Mutating a nanobody against a URI domain endonuclease

A phenylalanine at the end of a run of hydrophobic strand residues marks this site on the target, a predicted URI domain endonuclease from Bacteroidota. All structures and changes in binding here come from computation, not experiment.

Target sequence: MCYCYILYSESLDKYYIGHSCESLQERLRKHLSNHKGFTSKAKDWIIIYFENFNSKIEAYKREREIKAWKSKSKIQKLIGEINQIEHPDL

Starting nanobody: QVQLQESGGGLVQPGGSLRLSCAASGFDFDIYFMYWVRQAPEKGLEWVSTILGYPSRTYYKDSVKGRFTVSRDNAKNTLYLQMNSLKPEDAAQYYCAAGPRIFLSGPAYRGQGTQVTVSS

Backbone model:
């Protein structure tokens, strides 16, 4: 099982998009302990979104698609923020 | 197969308390966002609360903040809602739900619900 996922840091007001074929719990733990790279700039990263994939190739393709948006508003729609949930579609 | 089974509903007087439970199976409970939603008669579904898988962060509809507490026990695959200081407007069928995003939108797994009745 592989994932495409989005992290958010409130302190930075930034998103991080990644993929992993390890558990998201372990992947987040590594991000929070990282001393290099983009996610080392904060300690308050949380997972706000994920998608399941059967392969790493598909997860990576999805990651690149989301990164290519270069759009905070499209990410906000994807995570449901724009569709306020006072009337959820269940 | 995904299953969500709520329990713990009942009849309570205004100002009373109830604790709801949701037993979950058939998915990786630890990474899923879990939600409580409710539906009063002749009304649509209303979001109540969200709890993240990691870290354990919680979010609440403004009208329940300070009165309701959502929690999860990942070892037991169980979601909880502690409801204190209950009001007549809290009476509803309460459902647990599970999904892949922090804000509840679009399709999600949902249980059959448990009834909460608040009357004097």
């Amino acid at each position: 099982m592989c994932y495409c996922y989005i992290l958010y840091s409130e302190s930075l007001d930034k998103y991080y998009i990644g993929h992993s074929c390890e558990s998201l719990q372990e992947r987040l733990r590594k991000h929070l302990s990282n001393h290099k790279g983009f996610t080392s700039k904060a300690k308050d990263w949380i997972i706000i979104y994920f998608e399941n994939f059967n392969s790493k190739i598909e997860a990576y393709k999805r990651e690149r698609e989301i990164k290519a948006w270069k759009s905070k508003s499209k990410i906000q729609k994807l995570i449901g923020e724009i569709n306020q949930i006072e009337h959820p579609d269940l | 197969q995904v299953q969500l089974q709520e329990s713990g509903g009942g009849l309570v007087q205004p100002g009373g308390s109830l604790r709801l439970s949701c037993a979950a199976s058939g998915f990786d409970f630890d990474i899923y966002f879990m939600y409580w939603v409710r539906q009063a008669p002749e009304k649509g579904l209303e979001w109540v609360s969200t709890i993240l898988g990691y870290p354990s962060r919680t979010y609440y509809k403004d009208s329940v903040k300070g009165r309701f507490t959502v929690s999860r026990d990942n070892a037991k695959n169980t979601l909880y809602l502690q409801m204190n200081s209950l009001k007549p407007e809290d009476a509803a069928q309460y459902y647990c739900a599970a999904g892949p995003r922090i804000f509840l939108s679009g399709p999600a797994y949902r249980g059959q619900g448990t009834q909460v009745t608040v009357s004097s």

Numbering is sequential along each chain, not by an antibody scheme, and every mutation is in the nanobody. At the start, CDR1 gathers around target Phe50, CDR2 lies against target Gln25, Leu28 and Ile46, and CDR3 makes backbone hydrogen bonds with target Ile48, Phe50 and Ile79. Each design is built from, and compared with, the best design so far.

1. Q: What does p.Tyr54Phe/p.Phe103Tyr do, removing a hydroxyl from CDR2 and adding one to CDR3? A: The design is predicted to bind better, and both mutations are carried forward. Phe54 stays against target Gln25 and trades Leu28 for Leu24 and Ile47. Tyr103 keeps the old contacts with target Ile79, Gly80 and Glu81 and adds His87, Pro88 and Leu90 in the target's tail. Nanobody Lys65 also gains a salt bridge to target Asp89. Broader packing on the tail may help, but neither mutation can be credited alone.

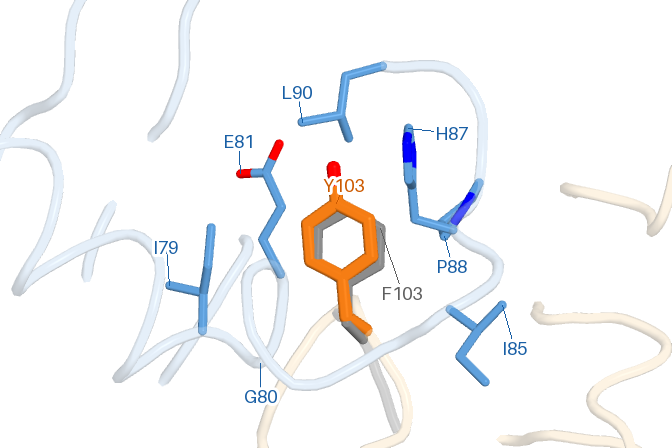
The p.Phe103Tyr site, with the old side chain in gray, the new one in orange and target residues, including Ile79, His87 and Leu90, in blue. Only one of the repeated predictions is pictured each time, with dashes for its possible hydrogen bonds; some don't hold up in repeat predictions, and the text doesn't count them.

2. Q: How does p.Tyr103His, a smaller ring in CDR3, fare? A: It is predicted to bind worse. The pose shifts, and histidine gives up tyrosine's backbone bond to target Ile79 and its packing on His87, Pro88 and Leu90. New contacts with target Ile82, Ile85 and the Glu81 backbone apparently do not compensate.

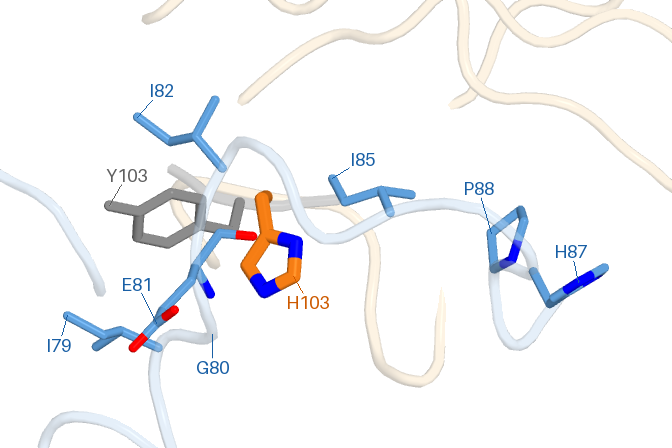
A view of p.Tyr103His with target Ile79, Glu81, Ile82 and Ile85.

3. Q: What follows from p.Ile102Tyr in CDR3? A: Predicted binding is far worse. Tyrosine keeps isoleucine's backbone bond to target Ile48 and its packing on Ile48 and Leu90, and even adds packing and a hydrogen bond with target His87. The contacts do not explain the drop, though a bulky ring with a polar tip may suit this hydrophobic spot poorly.

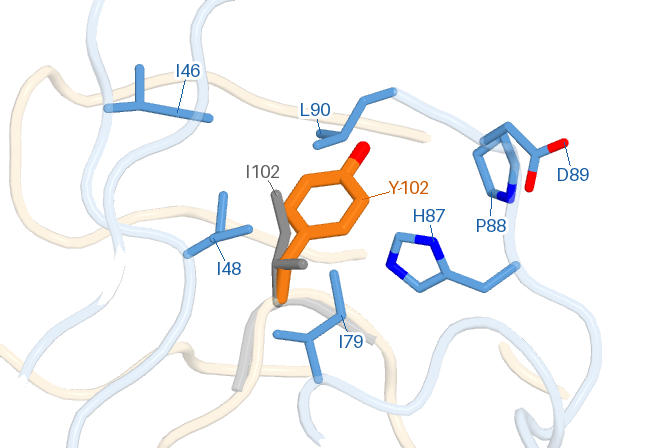
The p.Ile102Tyr mutation among target Ile48, His87 and Leu90.

4. Q: What is the effect of the CDR3 pair p.Arg101Pro/p.Leu104Asn? A: This design is predicted to bind far worse. Arg101 had rested on target Tyr49 and Ile79 and bonded to the Leu78 backbone, while Leu104 only grazed target Gln84. The mutant cannot be placed reliably, so its contacts are unknown. Proline lacks arginine's reach and hydrogen bond donors, which is one possible cause.

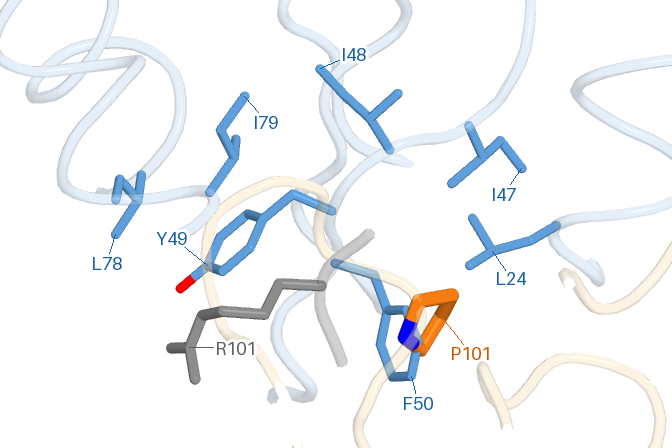
The p.Arg101Pro mutation, laid onto the earlier design's pose, near target Tyr49, Leu78 and Ile79.

5. Q: How does the nanobody respond to p.Pro100Gln in CDR3? A: It is predicted to bind far better and becomes the best design so far. Like proline, glutamine lies against target Phe50 and pairs with its backbone. It adds hydrogen bonds to that backbone and to target Asn52, so a flexible amide probably satisfies polar groups that proline cannot. Elsewhere, nanobody Ser105 meets target Asn83, and the salt bridge to target Asp89 disappears.

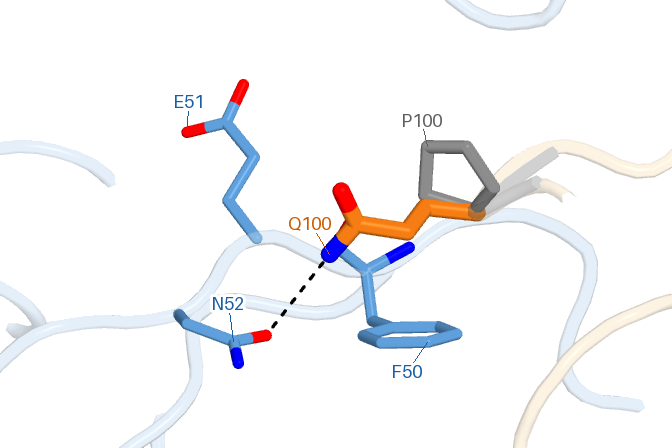
The p.Pro100Gln mutation beside target Phe50, Glu51 and Asn52.

6. Q: What happens with p.Tyr32Arg in CDR1? A: Binding is predicted to be far worse. Tyrosine packed against target Phe50, which arginine hardly reaches, and nanobody Gln100 loses its side-chain bond to the Phe50 backbone. A flexible, charged chain seems a poor substitute for one aromatic ring resting on another.

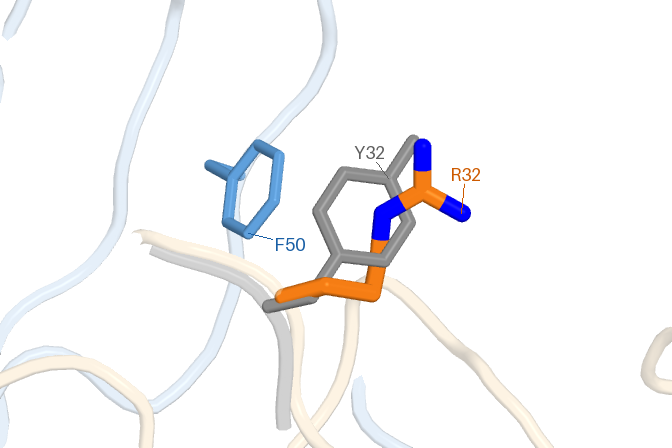
A view of p.Tyr32Arg with target Phe50.

7. Q: With nanobody Gln100 now in place, how does p.Tyr103His do? A: Again it is predicted to bind worse. The backbone bond to target Ile79 survives this time, but the pose shifts and tyrosine's contacts with target Glu81, Gln84, His87 and Leu90 go. So does a salt bridge from nanobody Lys61 to target Glu86. Both histidine designs suggest that the larger ring holds the tail more effectively.

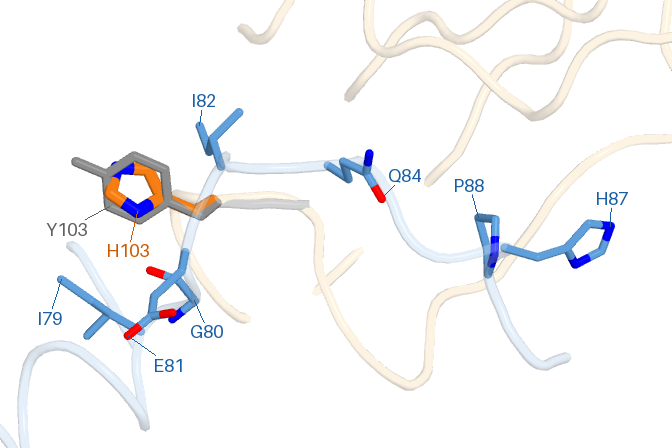
The p.Tyr103His mutation near target Ile79, Gly80, Ile82 and His87.

8. Q: What does p.Gln100Trp, a large aromatic in CDR3, bring? A: The result is far worse predicted binding. Tryptophan retains the backbone pairing and packing with target Phe50 and adds Tyr49, but loses glutamine's side-chain bonds to target Phe50 and Asn52. Extra hydrophobic surface does not appear to replace them.

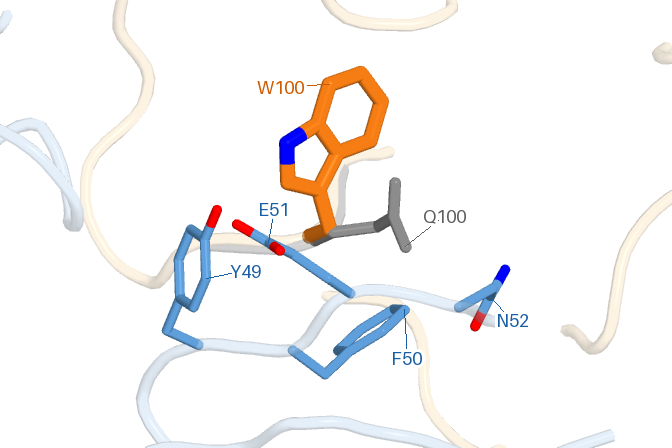
The p.Gln100Trp mutation alongside target Tyr49, Phe50 and Asn52.

9. Q: How does p.Gln100Leu/p.Ile102Tyr compare? A: It is predicted to bind far worse. Leucine stays on target Phe50 but cannot make the amide's hydrogen bonds. Tyr102 keeps target Ile48 and swaps Leu90 for Ile46 and Ile85, while nanobody Arg101 comes off target Ile79. Tyr102 was already unfavorable alone, so leucine's share is uncertain.

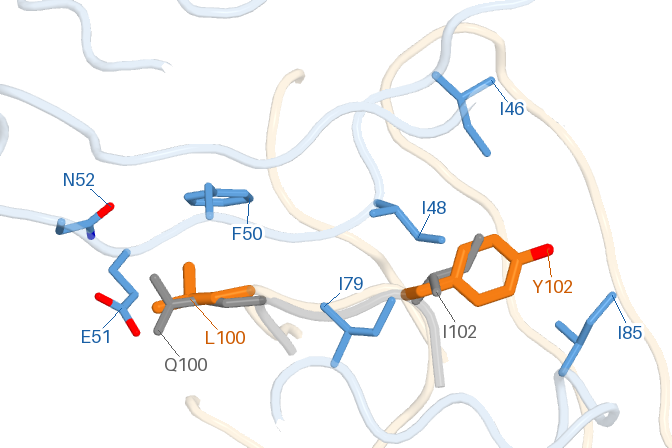
A view of p.Gln100Leu/p.Ile102Tyr with target Ile46, Ile48, Phe50 and Asn52.

10. Q: What comes of p.Tyr59Leu/p.Tyr103Arg, in CDR2 and CDR3? A: Worse binding is predicted. Leu59 loses tyrosine's packing on target His87 and Pro88. Arg103 keeps the backbone bond to target Ile79 and bonds to the Gly80 backbone, but its packing shrinks to Gly80 alone. Both mutations withdraw rings from the tail, a plausible reason for the decline.

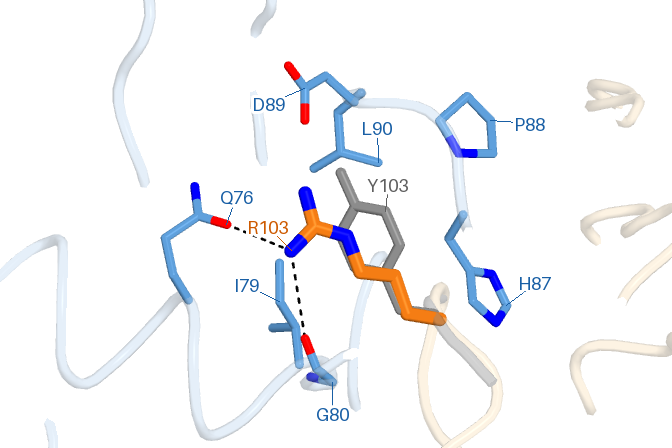
The p.Tyr103Arg mutation with target Ile79, Gly80, His87 and Leu90.

11. Q: What if p.Gly99Leu adds a side chain at the base of CDR3? A: The design is predicted to bind far worse. Glycine only brushed target Phe50, and leucine finds no lasting contact. Nanobody Leu52 leaves target Ile46, and nanobody Arg101 loses its bond to target Leu78. These indirect losses suggest that the loop needs glycine's small size or backbone freedom.

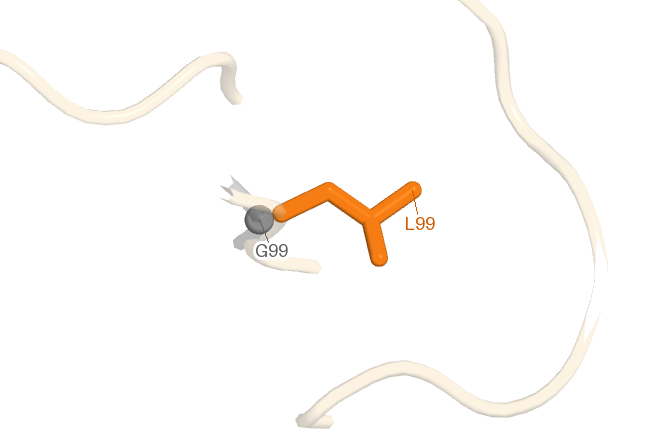
The p.Gly99Leu mutation, with no target residue near enough to draw.

12. Q: How do the rings of p.Ile31Phe/p.Gln100Tyr fare in CDR1 and CDR3? A: Predicted binding is far worse, and no dependable pose emerges. Ile31 had fitted against target Tyr3, Leu24 and Phe50, while Gln100 bonded to target Phe50 and Asn52. Crowding or the missing amide could be responsible, but the two mutations cannot be separated.

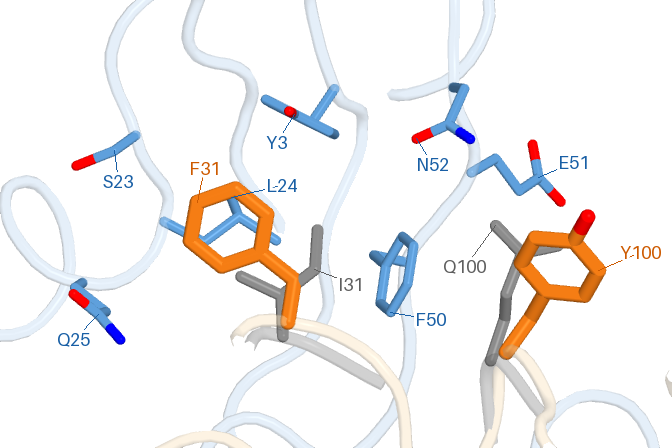
A view of p.Ile31Phe/p.Gln100Tyr with target Tyr3, Leu24, Phe50 and Asn52.

13. Q: What do the opposite charges of p.Gln100Asp/p.Ile102Arg do in CDR3? A: The nanobody is predicted to bind far worse, and its placement is too uncertain to read contacts. Aspartate cannot donate hydrogen bonds as glutamine does, and arginine puts a charge where isoleucine met target Ile48 and Leu90. Either might upset the pairing with the target strand.

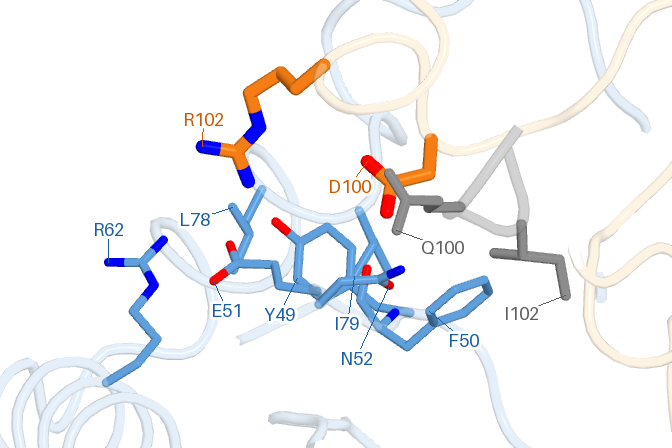
The p.Gln100Asp/p.Ile102Arg pair, laid onto the earlier design's pose, near target Phe50, Asn52 and Ile79.

14. Q: What is the outcome of p.Phe54Gln/p.Ile102Met, in CDR2 and CDR3? A: This pair is predicted to bind worse. Gln54 keeps target Gln25 and gains packing and a backbone bond with Ile47, but leaves Leu28. Met102 holds target Ile48 but not Leu90, and nanobody Leu52 loses target Ile46. The lost hydrophobic packing may outweigh the new bond.

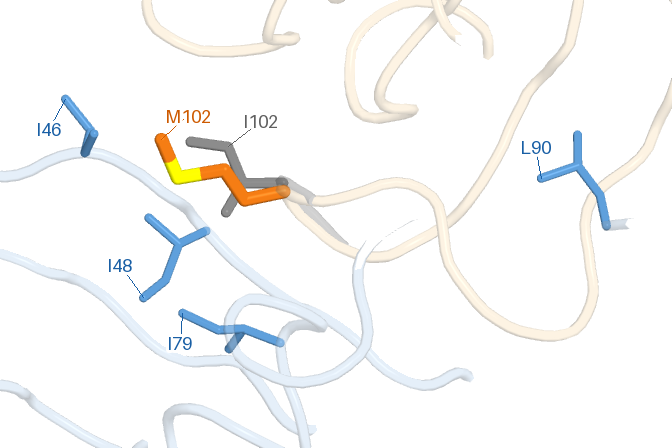
The p.Ile102Met mutation among target Ile46, Ile48, Ile79 and Leu90.

15. Q: How does p.Tyr32Val/p.Arg57Tyr, in CDR1 and CDR2, turn out? A: It is predicted to bind far worse. Tyr57 rests on target Ile46 just as arginine did, whereas Val32 scarcely meets target Phe50, and nanobody Gln100 loses its side-chain bond there. The resemblance to design 6 points toward position 32, without clearing Tyr57.

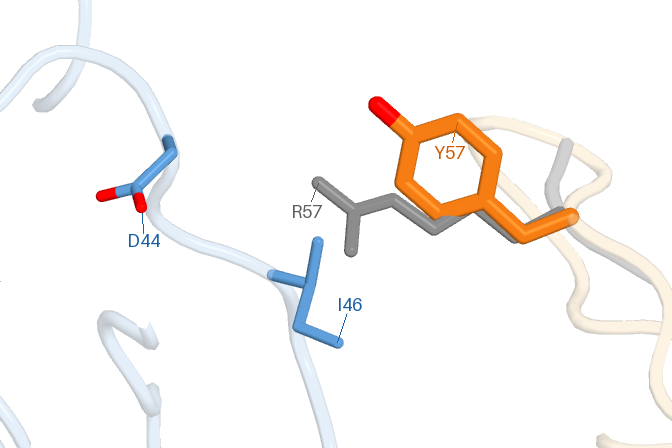
The p.Arg57Tyr mutation beside target Asp44 and Ile46.

16. Q: What does p.Tyr59Ile do in CDR2? A: Predicted binding is about the same, and the mutation is not kept. Isoleucine loses the ring's contacts with target His87 and Pro88, while nanobody Ile102 gains target Ile79, so the ring's packing seems dispensable or easily offset. Nanobody Gln100 also loses its side-chain bond to target Phe50, suggesting that this loss alone does not explain designs 6 and 15.

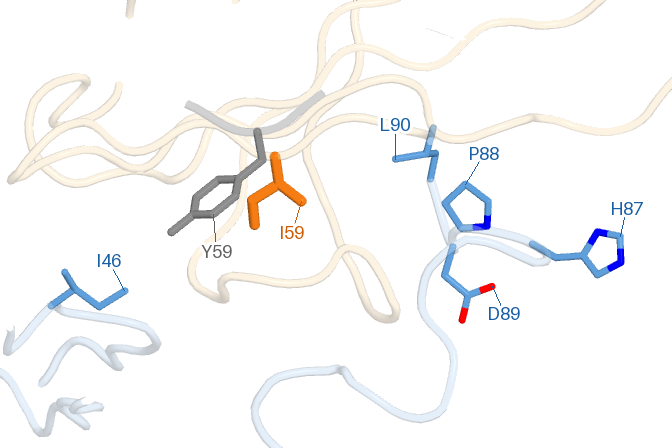
A view of p.Tyr59Ile with target Ile46, His87 and Pro88.

17. Q: What follows from the CDR1 pair p.Ile31Arg/p.Phe33Ile? A: Far worse binding is predicted, with no trustworthy model of the complex. Ile31 had occupied the patch of target Tyr3, Leu24 and Phe50, and Phe33 had covered target Ile47 through Phe50. A charge at the first position or a smaller side chain at the second could spoil this hydrophobic fit.

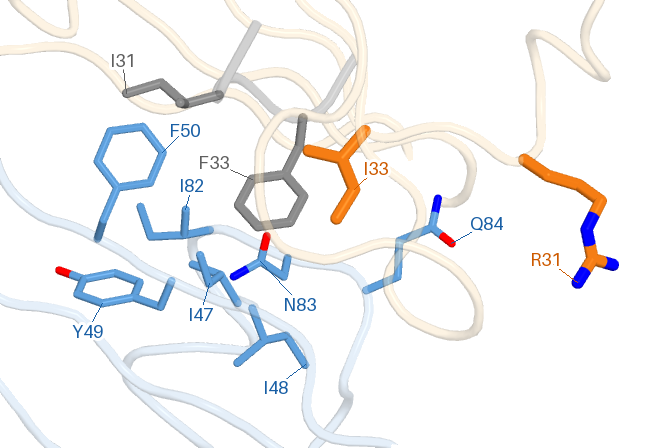
The p.Ile31Arg/p.Phe33Ile pair with target Ile47, Ile48, Tyr49 and Phe50.

18. Q: How does p.Phe33Val/p.Pro55Val, in CDR1 and CDR2, compare? A: The design is predicted to bind far worse. Val33 has no stable contact where phenylalanine spanned target Ile47 through Phe50. Val55 merely skims target Leu28 and Ile46, whereas proline packed against Ile46. Losing the ring is a likely cause, although both mutations may contribute.

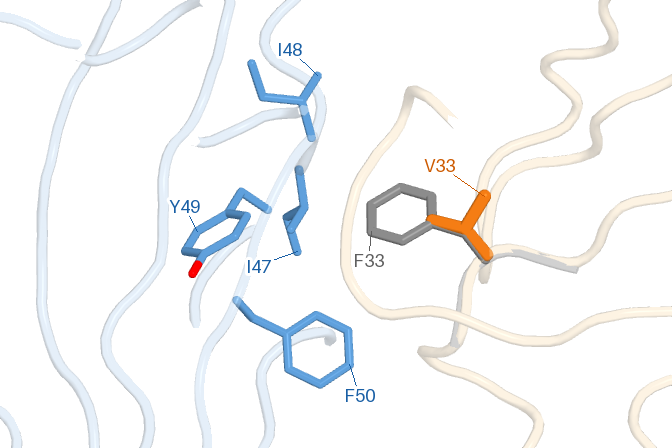
The p.Phe33Val mutation opposite target Ile47, Ile48, Tyr49 and Phe50.

The best design overall is design 5, which carries p.Tyr54Phe/p.Pro100Gln/p.Phe103Tyr. It is predicted to bind far better than the starting nanobody, and its interface is modelled with confidence.

Final nanobody: QVQLQESGGGLVQPGGSLRLSCAASGFDFDIYFMYWVRQAPEKGLEWVSTILGFPSRTYYKDSVKGRFTVSRDNAKNTLYLQMNSLKPEDAAQYYCAAGQRIYLSGPAYRGQGTQVTVSS

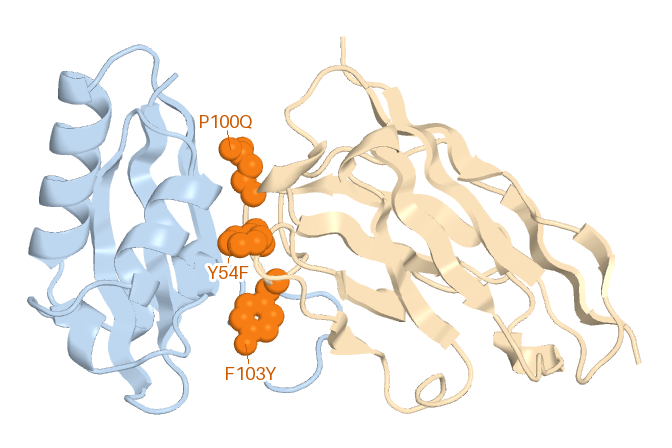
The whole final complex, with the target in pale blue, the nanobody in pale orange and side chains that differ from the start as orange spheres.

The predictions favor a binder that covers the target strand from Ile46 to Phe50 with hydrophobic side chains while pairing with its backbone. In CDR1, that means Ile31 and the rings of Tyr32 and Phe33 around target Phe50, with the most direct evidence for Tyr32. In CDR3, it means glycine at 99, isoleucine at 102 against target Ile48, and above all glutamine at 100, whose neutral amide reaches target Asn52. Nanobody Arg101 and Tyr103 extend the interface to target Ile79, with Tyr103 also reaching the tail, and nanobody Phe54 covers target Gln25 and Leu28. Support for positions 31, 33, 54 and 101 comes only from paired mutations, and position 59 tolerates isoleucine.

The predictions disfavor added bulk at 99, tryptophan or proline at 100, tyrosine at 102, histidine at 103, and charged or small replacements for the residues around target Phe50. A new contact is not enough by itself, since several designs gain one and are still predicted to bind worse.